The starting design is an antibody Fv set against a venom toxin from Iurida, and it sits mostly on the toxin's loops.

Target sequence: MKYFIVLCLVSVTLAEEKSACQLHRERELAKEAIPGRLVPECEEDGSYKAMQCHSGGSRFCQCWGEDGTILTAPSTRLTACKCIREKATAEERGKHMVGVFVPDCEPDGTYLKKQCWPSTGHCWCADKDGNKVTEPTRSGVQCE

Starting design: VH: QVQLVQSGAEVKKPGSSVKVSCKASGGKFSELVISWVRQAPGQGLEWMGGIDPIADMTNYAQKFQGRVTITADESSAYMELSSLRSEDTAVYYCATRDTRIPSLALAYWGQGTLVTVSS VL: DIQMTQSPSTLSASVGDRVTITCRASQNIDDDLAWYQQKPGKAPNLLIYKADSLQTGVPSRFSGSGSGTEFTLTISSLQPDDLATYYCQQYYRPFTFGQGTKVEVK

Backbone model:
């Protein structure tokens, strides 16, 4: 009796769970294709993919938050969304806190080479993924 | 903020065609999804069709299938309605969505083009 | 086609009144519903998208609710500037509009 109940609960729970993104994608796939309709793409963990692109083979994409919030207008220039997501998160925290670091992003969604934190006066050089390549300093920095 | 500007009013005879243009000032027009909506005098709104130039997709309301052609170039969208009848007398609008919101709702509208069909 | 039916067709109300307009879809449209305001001689103006989300710049006295087949636009306190015709529109399976509701002031 007891192990039957446990086995049933485990099976039912594992079989039925879908993320908000997966449910959203299913709803859009069930609809007729019409101009402007975008079917969201999901990560393996069920979160929204950061870069959402229109079908048809073009690189017409926009950045979305993990919760499906739209972060940018569509553009053919986007190659990455990591910086855009970090910036949006930092700006949201900044509504409640002073001195929050907000990364600067290129139009293509990569990190600007020079990053600065105004409240500390420190700047550093970053790669396209936002990794520091120099130590933070107040004495100015020149980035290649 | 996208601004849509349409071509001027037209007077047409039954059986002819009309081509209304729509131009955007606030973005790359070739990337805008454009819908066409008409309104006969004293009547409601009626969606005619739309175009997504990036997805290379055009869709038409069944009522207008075979009479309407929607096209776009780098600067403008066009709606051509053929075999005009007096019932086609209406104001014709172009409209587009706000790409920053998660909906196909029509946020930006042109000023409208009156097309009058009379013998 | 999905039919959109609005009620009432015409509504008379006083400034300050709470005004409610309903829209019924002939089949489920999830929350793929917009509300528009149109004044005479002008293009429609988007008020509400996704059934209940307020478009930027629209006064907070406007609100929307509903999902599936039944939807409501509410004006909490009618103002003179709200005299217009209101349309619902679905975008679930191409686009169709309701027939409109004309709001007049007594």
């Amino acid at each position: 009796m007891k192990y039957f109940i446990v086995l049933c609960l485990v099976s039912v729970t594992l079989a039925e769970e879908k993320s908000a993104c997966q449910l959203h994608r299913e709803r859009e796939l069930a609809k007729e294709a019409i101009p402007g309709r975008l079917v969201p793409e999901c990560e393996e963990d069920g979160s929204y993919k950061a870069m959402q692109c229109h079908s048809g083979g073009s690189r017409f994409c926009q950045c979305w938050g993990e919760d499906g919030t739209i972060l940018t207008a569509p553009s053919t220039r986007l190659t990455a969304c990591k910086c855009i997501r970090e910036k949006a998160t930092a700006e949201e925290r900044g509504k409640h806190m002073v001195g929050v670091f907000v990364p600067d992003c290129e139009p293509d969604g990569t990190y600007l080479k020079k990053q600065c934190w105004p409240s500390t006066g420190h700047c550093w050089c970053a790669d396209k993924d936002g990794n520091k390549v120099t130590e933070p300093t107040r004495s100015g920095v020149q980035c290649e | 903020q996208v601004q849509l500007v349409q071509s001027g009013a037209e007077v047409k005879k039954p059986g002819s065609s009309v081509k209304v243009s729509c131009k955007a000032s606030g973005g790359k027009f070739s990337e805008l999804v454009i819908s066409w909506v008409r309104q006969a005098p004293g009547q409601g709104l009626e969606w005619m069709g739309g175009i997504d130039p990036i997805a290379d997709m055009t869709n038409y309301a069944q009522k207008f299938q075979g009479r309407v052609t929607i096209t776009a170039d780098e600067s403008s969208a066009y709606m051509e309605l053929s075999s005009l009848r007096s019932e086609d007398t209406a104001v014709y609008y172009c409209a587009t969505r706000d790409t920053r919101i998660p909906s196909l709702a029509l946020a930006y509208w042109g000023q409208g083009t009156l097309v009058t069909v009379s013998s | 086609d999905i039919q959109m039916t609005q009620s009432p067709s015409t509504l008379s109300a006083s400034v300050g009144d709470r005004v409610t307009i309903t829209c019924r879809a002939s089949q489920n449209i999830d929350d793929d519903l917009a509300w528009y305001q149109q004044k005479p001689g002008k293009a429609p103006n988007l008020l509400i998208y996704k059934a209940d989300s307020l478009q930027t710049g629209v006064p907070s006295r406007f609100s929307g609710s509903g999902s599936g087949t039944e939807f409501t636009l509410t004006i909490s306190s009618l103002q003179p500037d709200d005299l217009a015709t209101y349309y619902c529109q679905q975008y679930y399976r191409p686009f169709t509009f309701g027939q409109g509701t004309k709001v007049e002031v007594k």

Binder residues carry H: or L: for the heavy or light chain, and unprefixed residues belong to the target. Numbering is sequential along each chain.

The target's Ala33 to Arg37 stretch lies against H:Val33, H:Asp52, H:Met57, H:Leu104 and the third light-chain loop. H:Glu31 and H:Ile54 rest on Phe60, H:Thr99 reaches Pro74, and L:Asp32 forms a salt bridge with Lys31. All structures and binding effects here are computed, and none has been tested experimentally.

## Candidate 1: L:P94Y

L:Pro94, in CDR-L3, lies against Glu32 and Ile34. With tyrosine there, predicted affinity is lower, and proline stays. The new side chain cannot be placed reliably, so contacts offer no explanation.

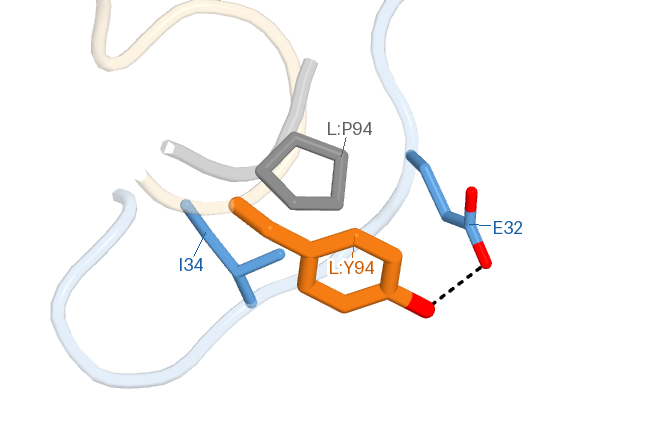
L:P94Y near Glu32 and Ile34, with the old side chain gray, the new one orange and target residues blue. Only one of the repeated predictions is pictured each time, with dashes for its possible hydrogen bonds; the text counts only contacts that most of the models share.

## Candidate 2: H:D52L

This edit puts leucine in place of H:Asp52, a CDR-H2 residue touching Pro35. Computed binding goes up, making this the best design so far. Leucine meets both Pro35 and Phe60, and these nonpolar rings probably suit a hydrocarbon better than a carboxylate. Elsewhere, H:Glu31 and H:Ile54 pick up Thr76, while H:Val33 loses Gly36 and L:Pro94 loses Ile34.

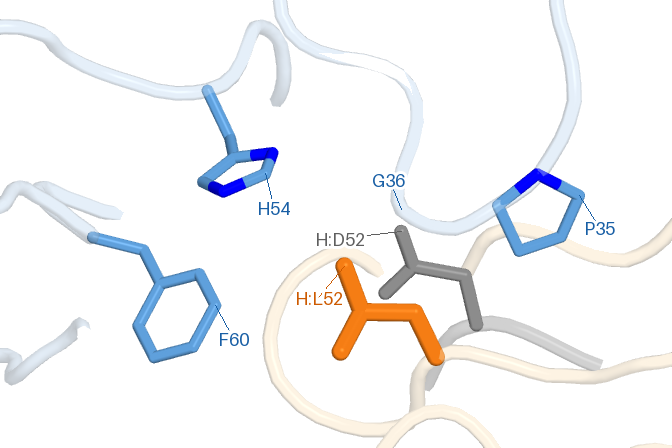
H:D52L with Pro35, Gly36, His54 and Phe60.

## Candidate 3: H:I54V/H:A55V

Two CDR-H2 neighbors become valine. H:Ile54 touches Phe60 and Thr76 and hydrogen-bonds through its backbone to Ser58, while H:Ala55 only grazes Ser55 and Ser58. The pair is predicted to stabilize the complex and is carried forward.

H:Val54 keeps Phe60, gives up Thr76 and moves its backbone bond to Arg59. H:Val55 brushes Ser55 and Phe60, and H:Glu31 gains Ser75. Redistributing bulk may seat the loop better, but neither edit can be credited alone.

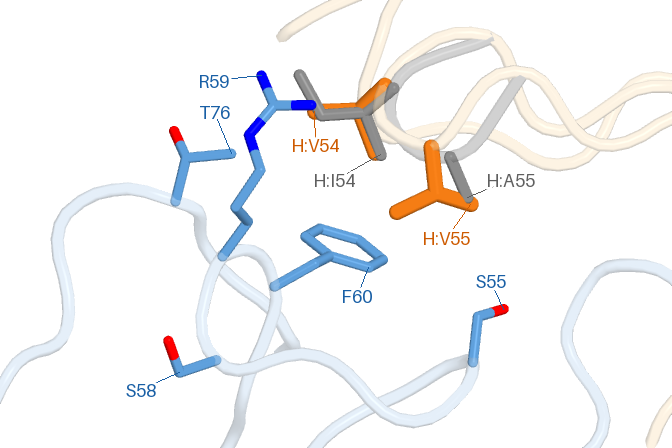
H:I54V/H:A55V with Ser55, Ser58, Arg59, Phe60 and Thr76.

## Candidate 4: L:D30E

L:Asp30, in CDR-L1, has a salt bridge to Lys31. Lengthening it to glutamate leaves predicted affinity about the same, and the edit is not kept. The bridge survives and a contact with Arg27 appears, suggesting that either acid reaches the lysine adequately.

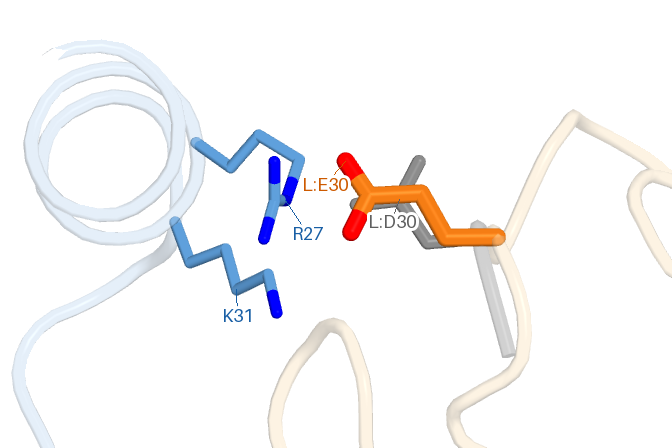
L:D30E beside Arg27 and Lys31.

## Candidate 5: H:R97K

In CDR-H3, H:Arg97 hydrogen-bonds to the backbone of Gly36. Lysine is predicted to be tolerated, without benefit, so arginine remains. The lysine has no lasting target contact, which suggests that the bond contributes little overall.

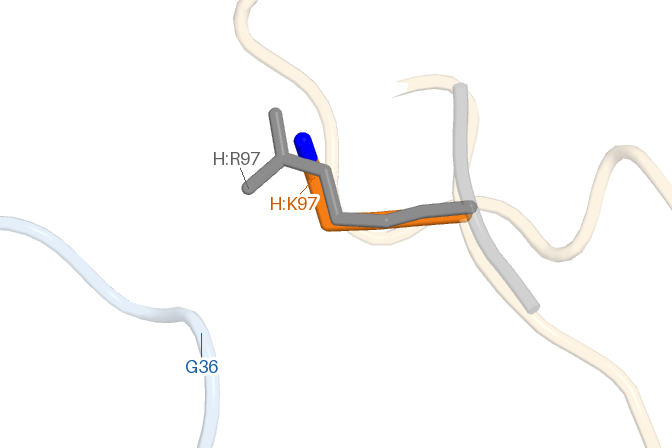
H:R97K near Gly36.

## Candidate 6: H:R97F

Phenylalanine removes both the charge of H:Arg97 and the group that bonds to Gly36. Computed binding hardly moves, and the edit is left behind. The ring just skims Pro35 and Gly36, and H:Leu52 loses Pro35. A positive charge appears unnecessary here.

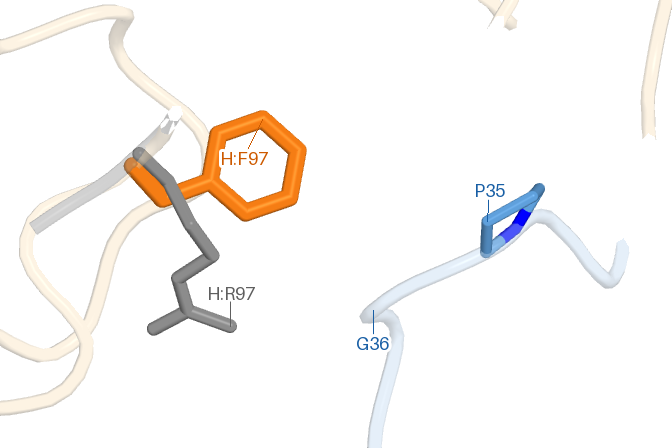
H:R97F with Pro35 and Gly36.

## Candidate 7: H:L52F

H:Leu52, resting on Pro35 and Phe60, becomes phenylalanine. This is expected to hurt, so leucine stays.

The ring keeps both partners and adds Gly36 and His54, but its surroundings shift. H:Glu31 loses Ser75 and its bond to the Thr76 backbone, and H:Val54 switches its backbone bond from Arg59 to Ser58. The site seems to favor a moderately sized nonpolar residue, with extra bulk costing more than the added contacts repay.

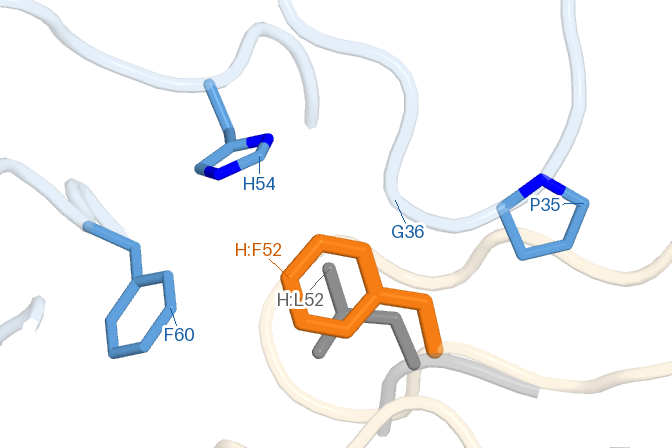
H:L52F among Pro35, Gly36, His54 and Phe60.

## Candidate 8: H:R97T

Here the short, polar threonine replaces H:Arg97, the partner of Gly36. Predicted affinity is essentially unchanged, and arginine is retained. Threonine makes no stable contact with the target, while H:Pro102 gains Ile70. With such different substitutes faring alike, this position looks permissive.

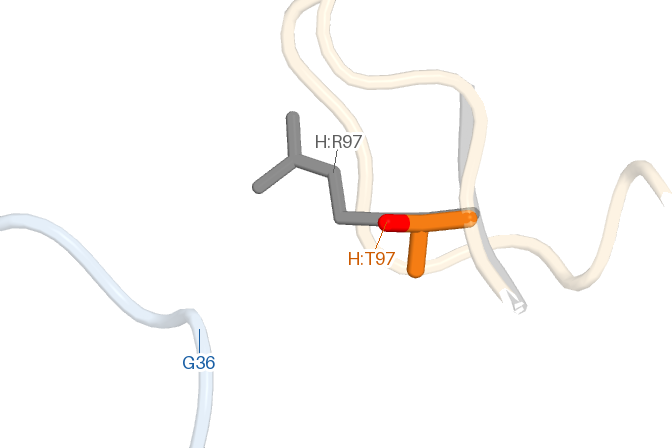
H:R97T near Gly36.

## Candidate 9: H:V33S/L:D32L

Serine replaces H:Val33, which touches Pro35 from CDR-H1, and leucine replaces L:Asp32, which pairs with Lys31 from CDR-L1. Computed binding goes down sharply, and both edits are dropped. No dependable pose emerges. Losing nonpolar packing or a salt bridge could each be costly, but their effects cannot be separated.

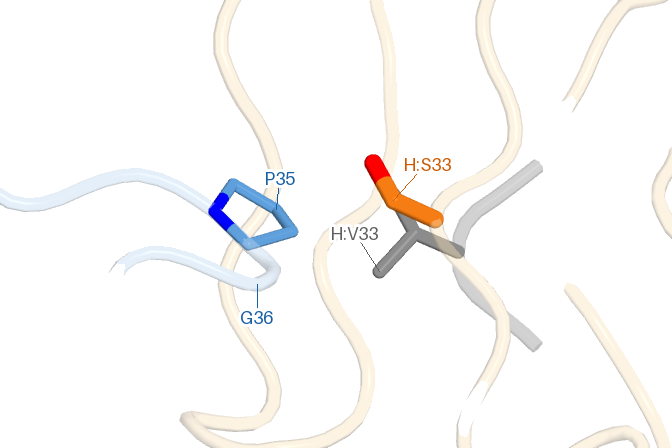
H:V33S laid onto the earlier design's pose, with Pro35 and Gly36.

## Candidate 10: H:L52F/L:D32P

This candidate puts phenylalanine at H:Leu52, against Pro35 and Phe60, and proline at L:Asp32, opposite Lys31. The combination is predicted to be severely damaging and is discarded.

Its pose is too uncertain to read. H:L52F alone carries a smaller predicted penalty, so the proline probably adds harm, whether by removing the salt bridge or by constraining the loop's backbone.

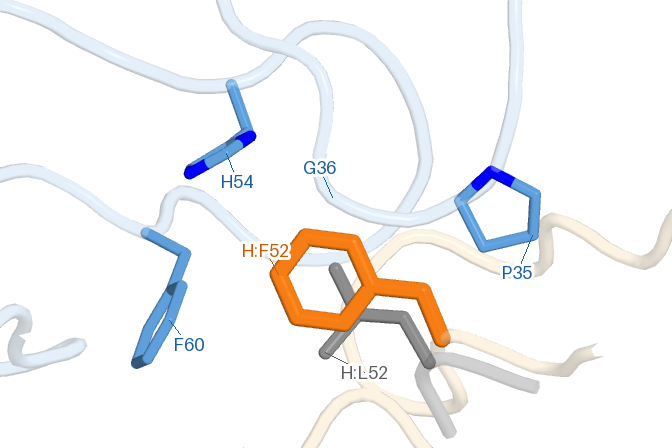
H:L52F with Pro35, Gly36, His54 and Phe60.

## Candidate 11: H:T99M

H:Thr99, in CDR-H3, touches only Pro74 in the best design so far. With methionine, predicted affinity is higher, and the edit is adopted.

H:Met99 spans His54, Phe60 and Pro74, and its backbone hydrogen-bonds to Gln62. A long, flexible, nonpolar side chain probably fills space among these rings that threonine cannot reach. H:Arg100 also gains Ala73, H:Pro102 gains Ile70 and H:Asn59 gains Ile34, although H:Glu31 loses Ser75 and H:Leu104 loses Gly36.

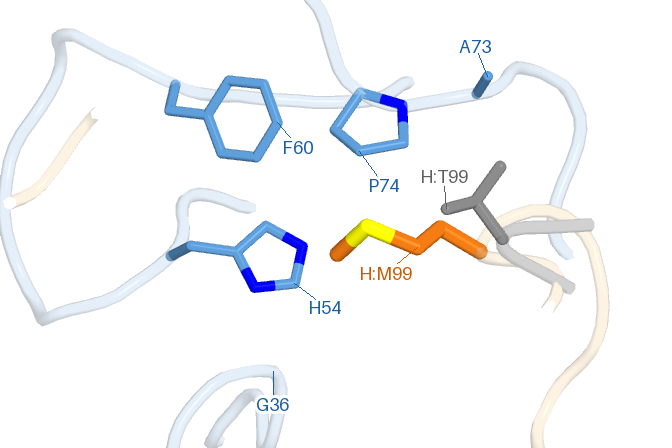
H:T99M with Gly36, His54, Phe60, Ala73 and Pro74.

## Candidate 12: H:M99F/L:Y91R

Phenylalanine takes the place of H:Met99 among His54, Phe60 and Pro74, while arginine replaces L:Tyr91, a CDR-L3 residue now only brushing Arg37. Together they are predicted to destabilize the complex, and neither is kept.

H:Phe99 lies along Thr72, Ala73 and Pro74, without His54, Phe60 or the Gln62 bond. L:Arg91 makes a backbone hydrogen bond to Arg37, while other CDR-H3 contacts, including H:Pro102 with Ile70, disappear. The rigid ring, the added charge or both could be responsible.

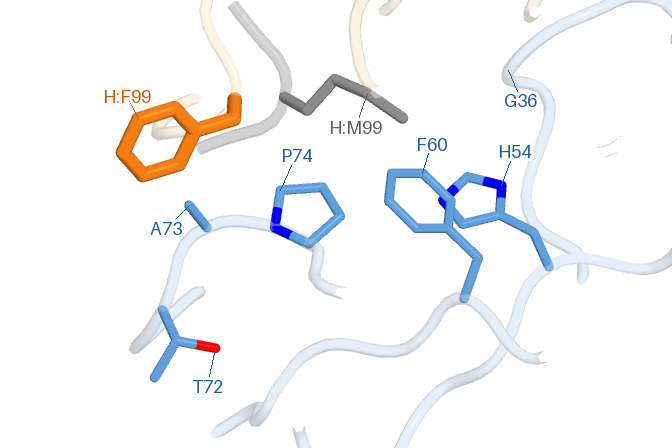
H:M99F with Gly36, His54, Phe60, Thr72, Ala73 and Pro74.

## Candidate 13: H:P102Q

H:Pro102 leans on Ile70 from CDR-H3. Glutamine is expected neither to help nor to hurt, so proline remains. The new residue keeps Ile70, adds Trp64 and hydrogen-bonds to the Gly68 backbone. The cost of ordering a flexible side chain and stripping away its water may offset those gains.

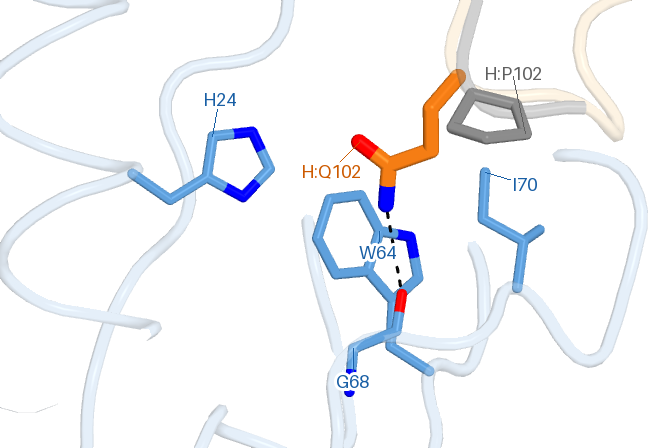
H:P102Q with His24, Trp64, Gly68 and Ile70.

## Candidate 14: L:Y91K

L:Tyr91, in faint contact with Arg37, becomes lysine. Computed binding goes down, and tyrosine stays.

L:Lys91 bonds to Arg37 through its backbone, but H:Met99 loses His54 and Gln62, and H:Arg97 loses Gly36. Tyrosine may help support CDR-H3, or a positive charge may be unwelcome near Arg37. Either reading also fits the candidate with arginine here.

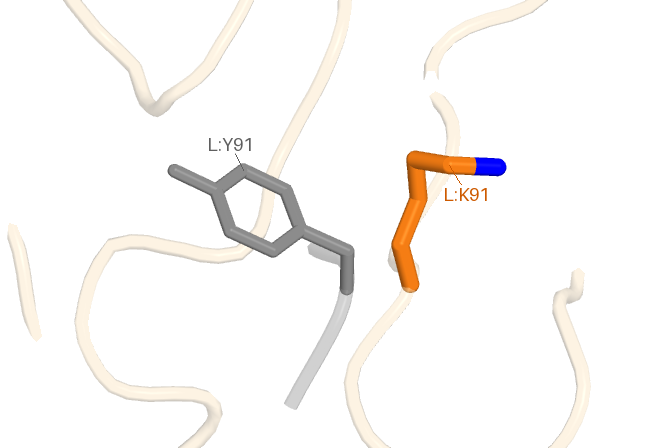
L:Y91K, with no target residue near enough to draw.

## Candidate 15: H:M99L

Leucine replaces H:Met99, which contacts His54, Phe60, Pro74 and, through its backbone, Gln62. Predicted affinity is lower, so methionine is retained. Of those partners, leucine holds only Pro74. Being nonpolar is apparently not enough: threonine, phenylalanine and leucine all miss His54 and Phe60, pointing to the value of methionine's slender, unbranched reach.

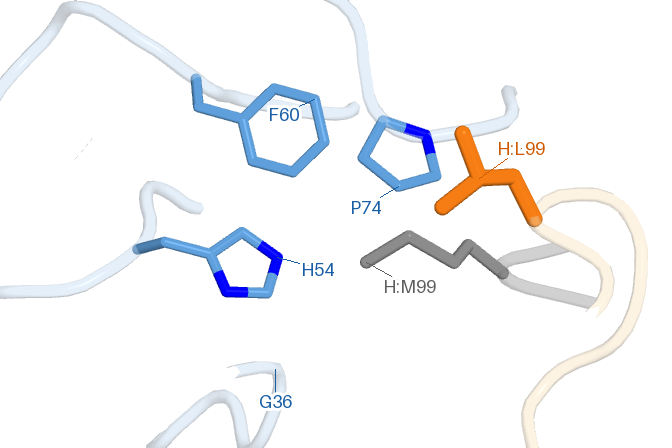
H:M99L with Gly36, His54, Phe60 and Pro74.

## Candidate 16: L:Y92F

L:Tyr92, in CDR-L3, lies against Lys31 and bonds to Arg37 through its backbone. Removing its hydroxyl is predicted to be tolerated but brings no gain, and the edit is not adopted. Phenylalanine preserves both interactions, so the hydroxyl seems dispensable.

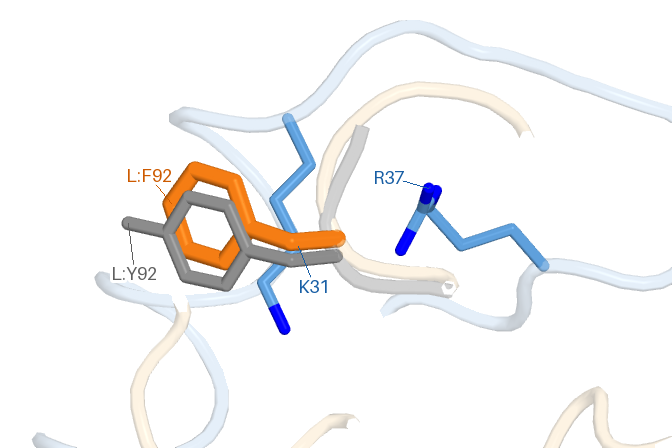
L:Y92F beside Lys31 and Arg37.

## The final design and what the target favors

The best design overall carries H:D52L/H:I54V/H:A55V/H:T99M. Its predicted affinity is far higher than that of the start, though its modeled interface is only moderately certain.

Final design: VH: QVQLVQSGAEVKKPGSSVKVSCKASGGKFSELVISWVRQAPGQGLEWMGGILPVVDMTNYAQKFQGRVTITADESSAYMELSSLRSEDTAVYYCATRDMRIPSLALAYWGQGTLVTVSS VL: DIQMTQSPSTLSASVGDRVTITCRASQNIDDDLAWYQQKPGKAPNLLIYKADSLQTGVPSRFSGSGSGTEFTLTISSLQPDDLATYYCQQYYRPFTFGQGTKVEVK

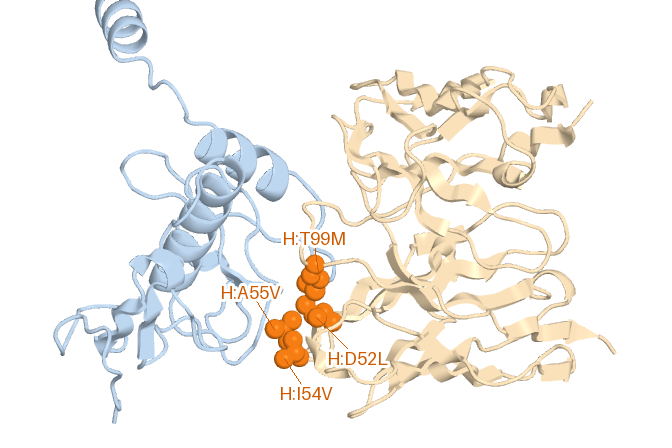
The whole final complex, with the target pale blue, the binder pale orange and side chains that differ from the start as orange spheres.

The predictions favor well-fitted nonpolar side chains against Pro35, His54, Phe60 and Pro74. That means a medium-sized aliphatic residue like H:Leu52, a long and flexible one like H:Met99, and the compact H:Val54 and H:Val55 taken as a pair. H:Val33, H:Met57, H:Leu104 and L:Phe95 complete the packing around Ile34 and Pro35, though none is tested alone. Near Lys31, the models support keeping acids at L:Asp30 and probably L:Asp32, plus an aromatic ring at L:Tyr92.

They disfavor phenylalanine in place of H:Leu52, branched replacements for H:Met99, a positive charge in place of L:Tyr91 and tyrosine in place of L:Pro94. Both candidates that remove L:Asp32 show large predicted losses, though each includes another edit. H:Arg97 accepts varied side chains, and the extra contacts from editing L:Asp30 or H:Pro102 bring no computed gain. On this target, the fit around Phe60 appears to matter more than simply touching more residues.